# Residue Changes in a Minibinder Against a Bacterial DUF3427 Domain-Containing Protein

The target is a DUF3427 domain-containing protein from Bacteria, and the binder is a minibinder of 72 residues.

Target sequence: MAELTPGLYENIVTSAGLPDDVPLAVHSRYTRMEIQCALGDSKGTAVRPPTWREGVRWLPEAATDVFVFTLDKTDSGFSPTTRYRDYAISRNLIHWESQSMTTADSRTGRRYRSHEHSGSSVLLFARMHRSDRAFWFLGPATYVSHKGERPMQITWRLEVPLPGDLFAQFAAAV

Starting binder sequence: MSDDETRPVSLDDYDVLIFRSENGDGLPALVIFKPKSDPDAPPSVAVIDRNGRVLRQRGSTPPREVIDAVMR

A model of the two together, with the target as the first chain:
């Protein structure tokens, strides 16, 4: 069983760039529902958040894009396009693939590329296997560059570098 | 599956949802709550420590009823 809040105080202190009212600790593990609740994602006024099964979620009231992704995608069968999936390039650089229909000049593509200037946040969460219910919170990230579109292949820079043990896990999946 | 996720709890005056840590007594915990008296209010969120203190919050400060449910 993974601990979902170990080091909460330490990680909150190291969570530079997060809004003050985000109750998440960088490098802790969270399920989709916990992420949604912590970030104020609601369906109307219900305490339980809406169903979310995709790898991306835009939260307009928080001006925040949330990406959850799986590093080991060998379980889903193979195609050439799945080989350009998500992985750690270095301790502070993540290669990430957008949804397949996203173009660079779409509203969504422009939001990703220009999020710093527009004042929106990007938060990354990664798991090793699709069977894991919880994702490691990698903290806030900034856009560096992209290649292609439909999907866009984006390089994100993490504000808090991955610790060595997480990087070893995340890079070995490549 | 046996993560610290719990079912929503309905108290006299609040709807709540509690996520508990897997360490020991389930604390710190994340609680989502809203008053039944204000059905249009967005839910509030708080992190409650082992002593029942609010470490972080979004929205309203959790009332005693909500903290008591977390500390049970």

Every structure and every outcome described here was computed; nothing was measured at the bench, so all statements about binding are predictions.

## Step 1: V47L

The first change replaced the binder's V47, in its fourth strand, with leucine. Upon V47L, the complex with the target was predicted to form more readily than with the starting design, and L47 was carried forward into the new reference.

The starting design had no reliably predicted placement on the target, so the contacts of the old valine cannot be described. In the new model, L47 lay against the target's P23, L24 and A25, a nonpolar stretch of loop. Leucine is larger than valine and just as nonpolar, which probably suited this greasy patch.

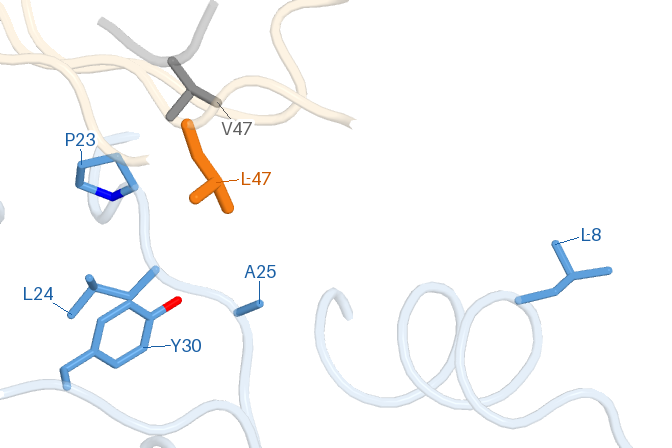
Close-up of V47L, with the old side chain in gray, the new one in orange and the target's residues, including P23, L24 and A25, in blue. Here and below, any dashes link polar atoms that lie close in one sampled model; the text counts only contacts that most of the models share.

## Step 2: F19L

The next change replaced the binder's F19, in its second strand, with leucine. Tagged F19L, the binder was predicted to bind the target less readily than the reference, so F19 was kept.

F19 sat against the target's M33, E34 and C37, all on a helix. L19 touched the same three residues, so the list of direct contacts does not account for the result. Elsewhere, the binder's L30 lost its contact with the target's L24, and the binder's V45 lost its contact with the target's A38. One plausible reason is that leucine, smaller and not aromatic, filled the site less fully.

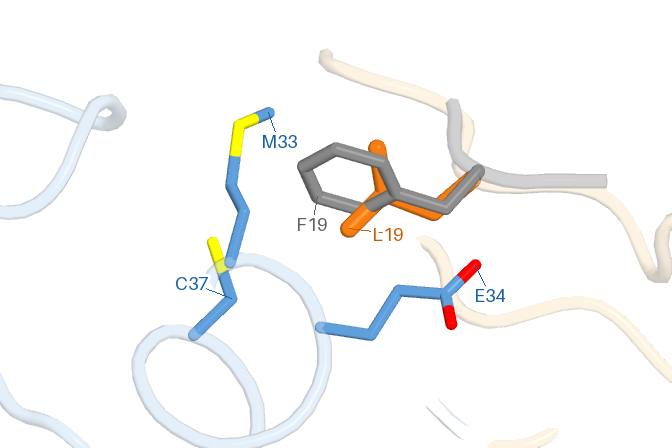
Close-up of F19L beside the target's M33, E34 and C37.

## Step 3: E22R

This change reversed a charge, replacing the binder's E22, in the loop after the second strand, with arginine. The predicted affinity class for E22R was improved, and R22 joined L47 in the reference.

E22 had formed a salt bridge with the target's R29. R22 gave that up, but its side chain hydrogen-bonded to the backbone of R29, formed a salt bridge with the target's E34 and rested against A134. The binder's D3 also gained a contact with the target's R133. The likely advantage is that a positive side chain here could pair with the acidic E34 while still using R29 through its backbone.

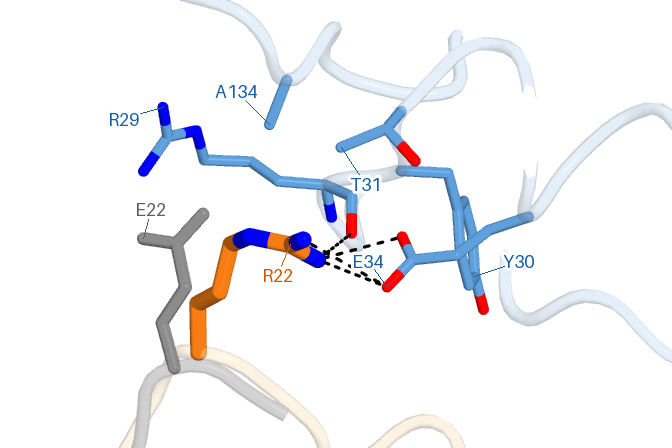
Close-up of E22R near the target's R29, E34 and A134.

## Step 4: D49K

Another charge reversal followed, replacing the binder's D49, in the loop after the fourth strand, with lysine. Carrying D49K, the binder was predicted to bind worse than the reference, and D49 was kept.

Neither D49 nor K49 held a steady contact with the target, so any effect was indirect. The binder's N23 gained a hydrogen bond to the backbone of the target's H27, while D3 lost its contact with R133 and V45 its contact with A38. These scattered shifts do not clearly explain the outcome.

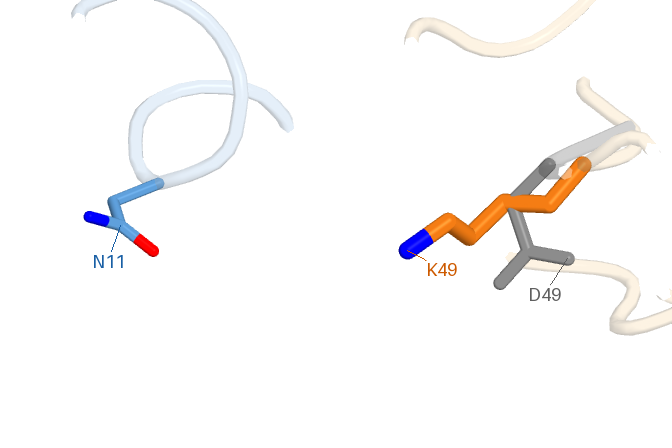
Close-up of D49K, drawn with the target's N11.

## Step 5: S21N

Here the binder's S21, in the same loop as R22, became asparagine. Upon S21N, the complex was predicted to form far more readily than with the reference, and N21 was carried forward alongside L47 and R22.

S21 had made no steady contact with the target, whereas N21 hydrogen-bonded to the target's S28. The binder also settled into a somewhat different position. Its N23 and P28 now both touched the target's I12, and the side chain of R56 exchanged hydrogen bonds to the backbones of L18 and P19 for one to the backbone of T14. Asparagine's longer polar side chain may have helped by reaching S28, though the shift in position makes its share of the gain uncertain.

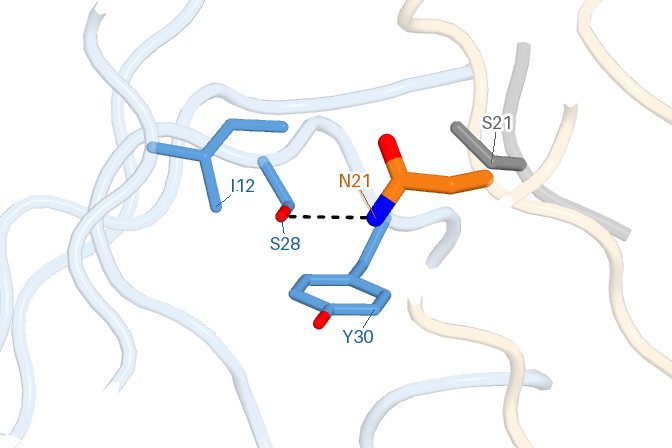
Close-up of S21N with the target's I12, S28 and Y30.

## Step 6: L47T

Position 47 was revisited, with the binder's L47 replaced by threonine. Tagged L47T, the binder was predicted to bind the target far less readily than the reference, so L47 stayed.

L47 had rested against the target's P23, L24 and A25. T47 kept none of that packing and made only a side-chain hydrogen bond to the backbone of P23. Contacts from N23 and P28 to I12, and from the binder's L55 to T14, also disappeared, although L30, K34 and R56 each picked up a new one. A small, partly polar side chain was probably a poor substitute for leucine on a nonpolar surface.

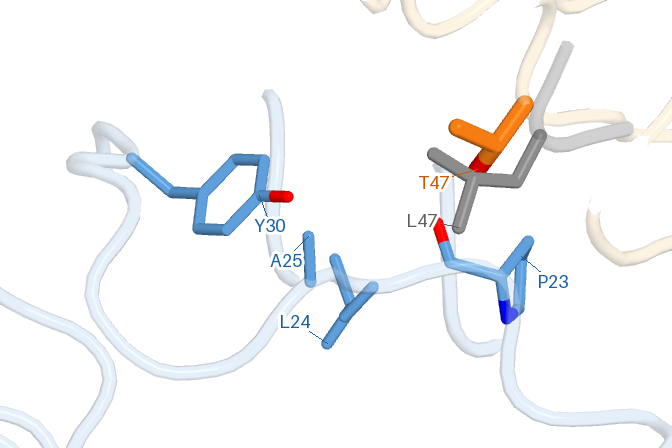
Close-up of L47T against the target's P23, L24 and A25.

## Step 7: F19M

Position 19 was also tried again, this time with methionine in place of the binder's F19. The predicted affinity class for F19M was strongly compromised, and F19 was kept.

M19 still touched the target's E34 and C37 but no longer M33. The binder's L17 gained a contact with the target's own V47, which evidently did not compensate. Methionine is nonpolar but lacks the broad aromatic ring, which may be what this helix surface rewarded.

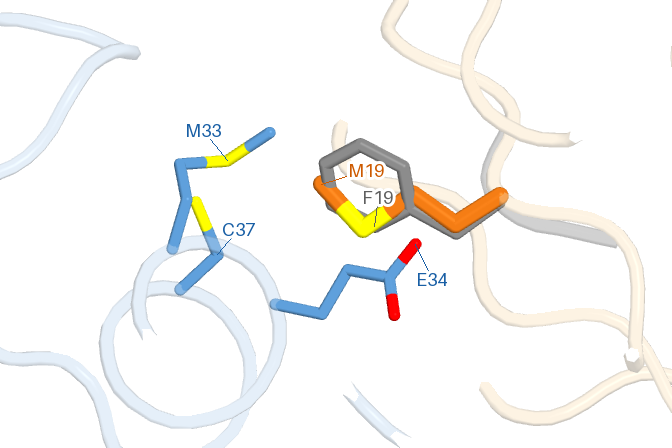
Close-up of F19M beside the target's M33, E34 and C37.

## Step 8: L47F

At position 47, the binder's leucine was next exchanged for phenylalanine. Carrying L47F, the binder was predicted to bind far worse than the reference, and L47 stayed.

F47 made only slight contact with the target's P23 and lost L24 and A25. The binder shifted on the target, and the hydrogen bond from N21 to S28, the packing of R22 on R29 and that of N23 on I12 were all lost. New contacts from K34 to the target's T45 and V47 did not make up for this. The aromatic ring was probably too bulky for the place leucine had occupied.

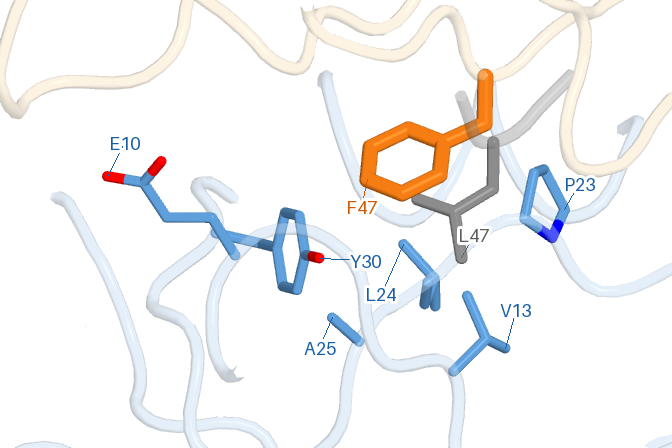
Close-up of L47F near the target's P23, L24 and A25.

## Step 9: R56A

This change cut the binder's R56, in its fifth strand, back to alanine. Upon R56A, the complex was predicted to form less readily than with the reference, so R56 was retained.

The R56 side chain had hydrogen-bonded to the backbones of the target's T14, V22 and L24 and packed on L18, D20, V22 and P23. A56 kept only the contact with P23. N23 and P28 also lost I12, and V45 lost A38, while L30 and K34 gained contacts with E34 and the target's V47. The simplest inference is that alanine was too short, and had no polar group, to replace what arginine did.

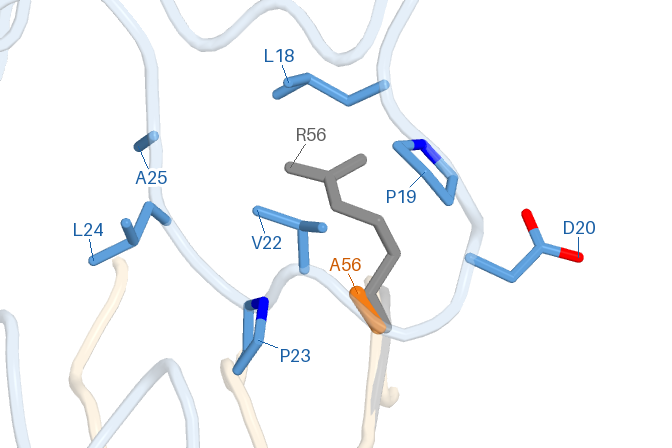
Close-up of R56A among the target's L18, D20, V22, P23 and L24.

## Step 10: R58H

Two residues along the same strand, the binder's R58 became histidine. Tagged R58H, the binder was predicted to bind the target about as before, and with no gain the reference kept R58.

R58 had formed a salt bridge with the target's D21, hydrogen-bonded to the backbones of D21 and A38, and packed on D21 and L39. In the new model the binder sat differently on the target, with H58 against M33 and hydrogen-bonded to R48. Because the whole arrangement changed, the similar result does not show that the original contacts were unimportant.

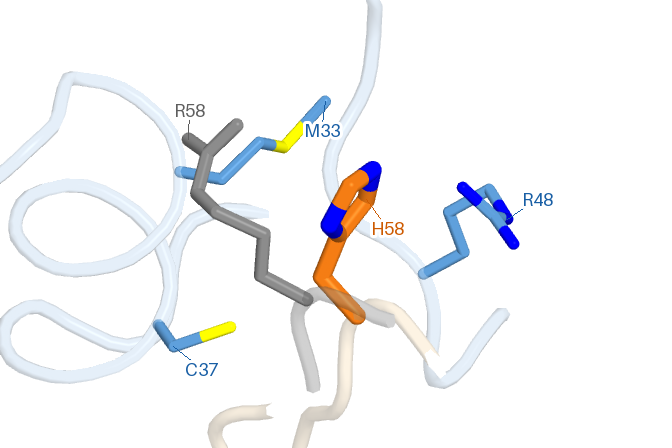
Close-up of R58H, with the old binder laid onto the new pose and the target's M33, C37 and R48 drawn.

## Step 11: I32V

The binder's I32, in its third strand, was then trimmed to valine. The predicted affinity class for I32V was essentially unaltered, and I32 remained in the reference.

Both side chains packed on the target's C37, and the binder's L17 gained a contact with the target's V47. Isoleucine and valine are both branched and nonpolar, differing little in size, which fits the small effect.

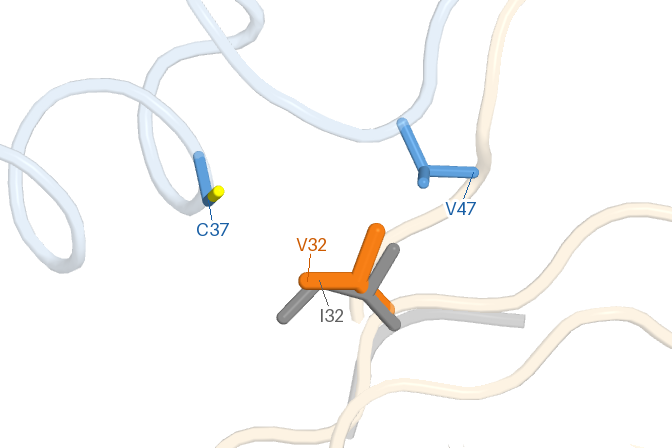
Close-up of I32V with the target's C37 and V47.

## Step 12: R58N

Position 58 was tested again, with asparagine replacing the binder's R58. Carrying R58N, the binder was predicted to bind about like the reference, which again kept R58.

N58 lost the salt bridge with D21, the backbone hydrogen bonds and the packing on L39, and touched only M33. As with histidine, the binder took up a different placement, so the contacts do not explain why the prediction held level.

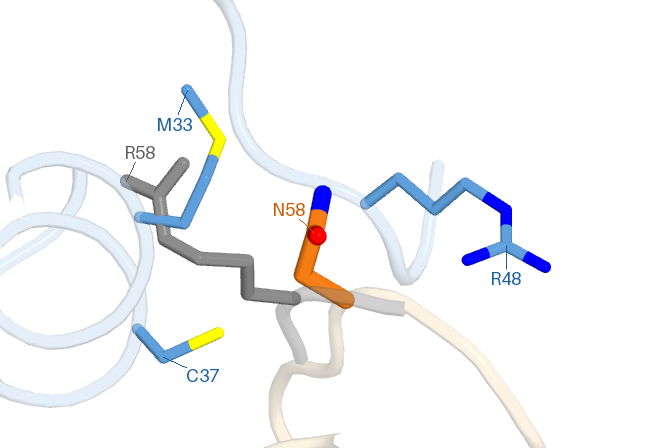
Close-up of R58N, with the old binder laid onto the new pose and the target's M33, C37 and R48 drawn.

## Step 13: F19H

Histidine was next placed at the binder's position 19. Upon F19H, the complex was predicted to form less readily than with the reference, and F19 was kept.

H19 gained polar contacts, hydrogen-bonding to E34 and to the backbone of R29 and packing on Y30 and E34, but it lost M33 and C37. The binder shifted, and R22 lost its salt bridge with E34 along with its contacts to R29. Histidine is aromatic but polar, so a ring alone was apparently not enough at this position.

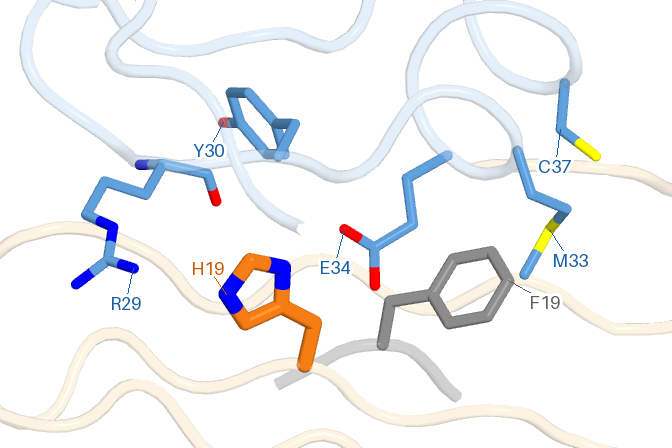
Close-up of F19H among the target's R29, Y30, M33, E34 and C37.

## Step 14: R56M

The binder's R56 was replaced once more, now by methionine. Tagged R56M, the binder was predicted to bind the target far less readily than the reference, and R56 was retained.

M56 still packed on the target's L18, V22 and P23, but every hydrogen bond from this side chain was gone, as was the contact with D20. N23 and P28 lost I12, and L55 lost T14. Since methionine kept much of the packing, the missing polar and charged character of arginine is a likely part of the cause.

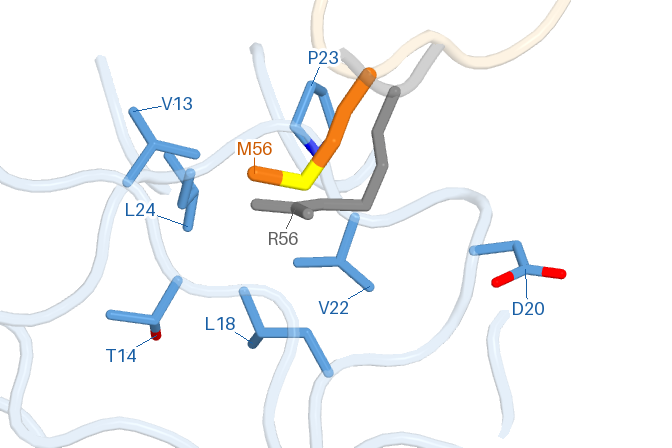
Close-up of R56M near the target's T14, L18, D20, V22 and P23.

## Step 15: I32F

At position 32, the binder's isoleucine was enlarged to phenylalanine. The predicted affinity class for I32F was compromised, so I32 remained.

F32 still packed on the target's C37. However, the side chain of K34 lost its hydrogen bond to the backbone of T45, and the binder's P43 lost its contact with the target's V47. The bulkier ring may have disturbed its surroundings without gaining any new partner.

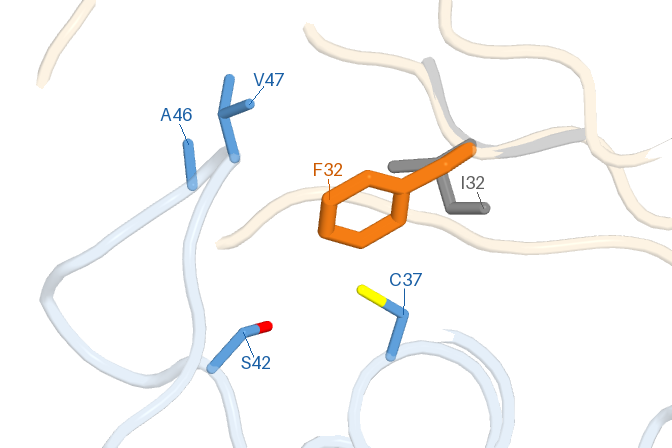
Close-up of I32F with the target's C37, A46 and V47.

## Step 16: N21D

The last change replaced the binder's N21 with aspartate. Carrying N21D, the binder was predicted to bind far worse than the reference, and N21 was kept.

D21 retained the hydrogen bond to the target's S28, so that contact alone cannot account for the result. N23 lost I12, L55 lost T14, and R56 exchanged its hydrogen bond to the backbone of T14 for one to that of P19. Asparagine and aspartate are close in size, which makes the added negative charge the likeliest culprit.

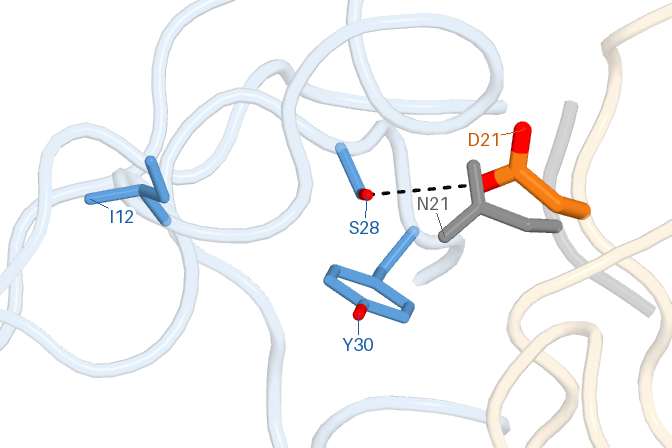
Close-up of N21D with the target's I12, S28 and Y30.

## The final design: V47L, E22R and S21N

The best design overall was the starting binder carrying V47L, E22R and S21N. It was predicted to bind far better than the start, with a confidently modelled interface.

Final binder sequence: MSDDETRPVSLDDYDVLIFRNRNGDGLPALVIFKPKSDPDAPPSVALIDRNGRVLRQRGSTPPREVIDAVMR

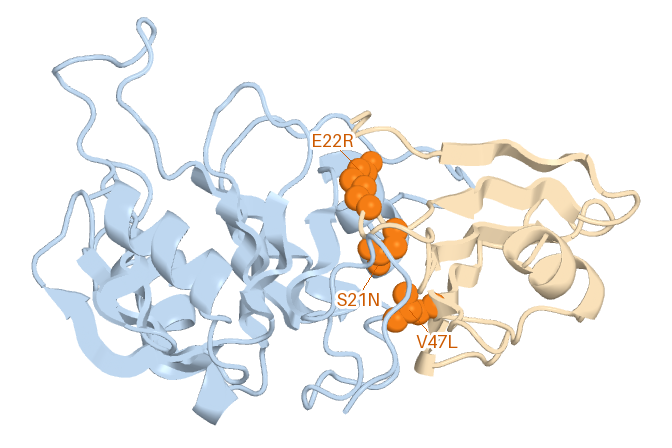
The whole final complex, with the target in pale blue, the binder in pale orange and the side chains that differ from the start as orange spheres.

## What this target wants from a binder

The predictions favored leucine at binder position 47, facing the target's P23, L24 and A25. Valine ranked lower, while threonine and phenylalanine ranked far lower, so a mid-sized, wholly nonpolar side chain looked best and both polarity and aromatic bulk were best avoided.

At position 19, against M33, E34 and C37, they favored phenylalanine. Leucine, methionine and histidine all fell short, which points to a side chain both aromatic and nonpolar.

In the loop, arginine at position 22 outranked glutamate, consistent with its pairing with the target's E34. Beside it, neutral asparagine at position 21 was favored over both serine and aspartate. A negative charge therefore looked unhelpful at either position.

Arginine at position 56 was worth keeping, since it combined packing with hydrogen bonds to the target's backbone, and neither alanine nor methionine replaced it. Position 32, over C37, accepted isoleucine or valine but not the larger phenylalanine. Position 58 tolerated arginine, histidine or asparagine, though the altered placements leave its role unsettled. Aspartate was preferred to lysine at position 49, for reasons the contacts do not reveal.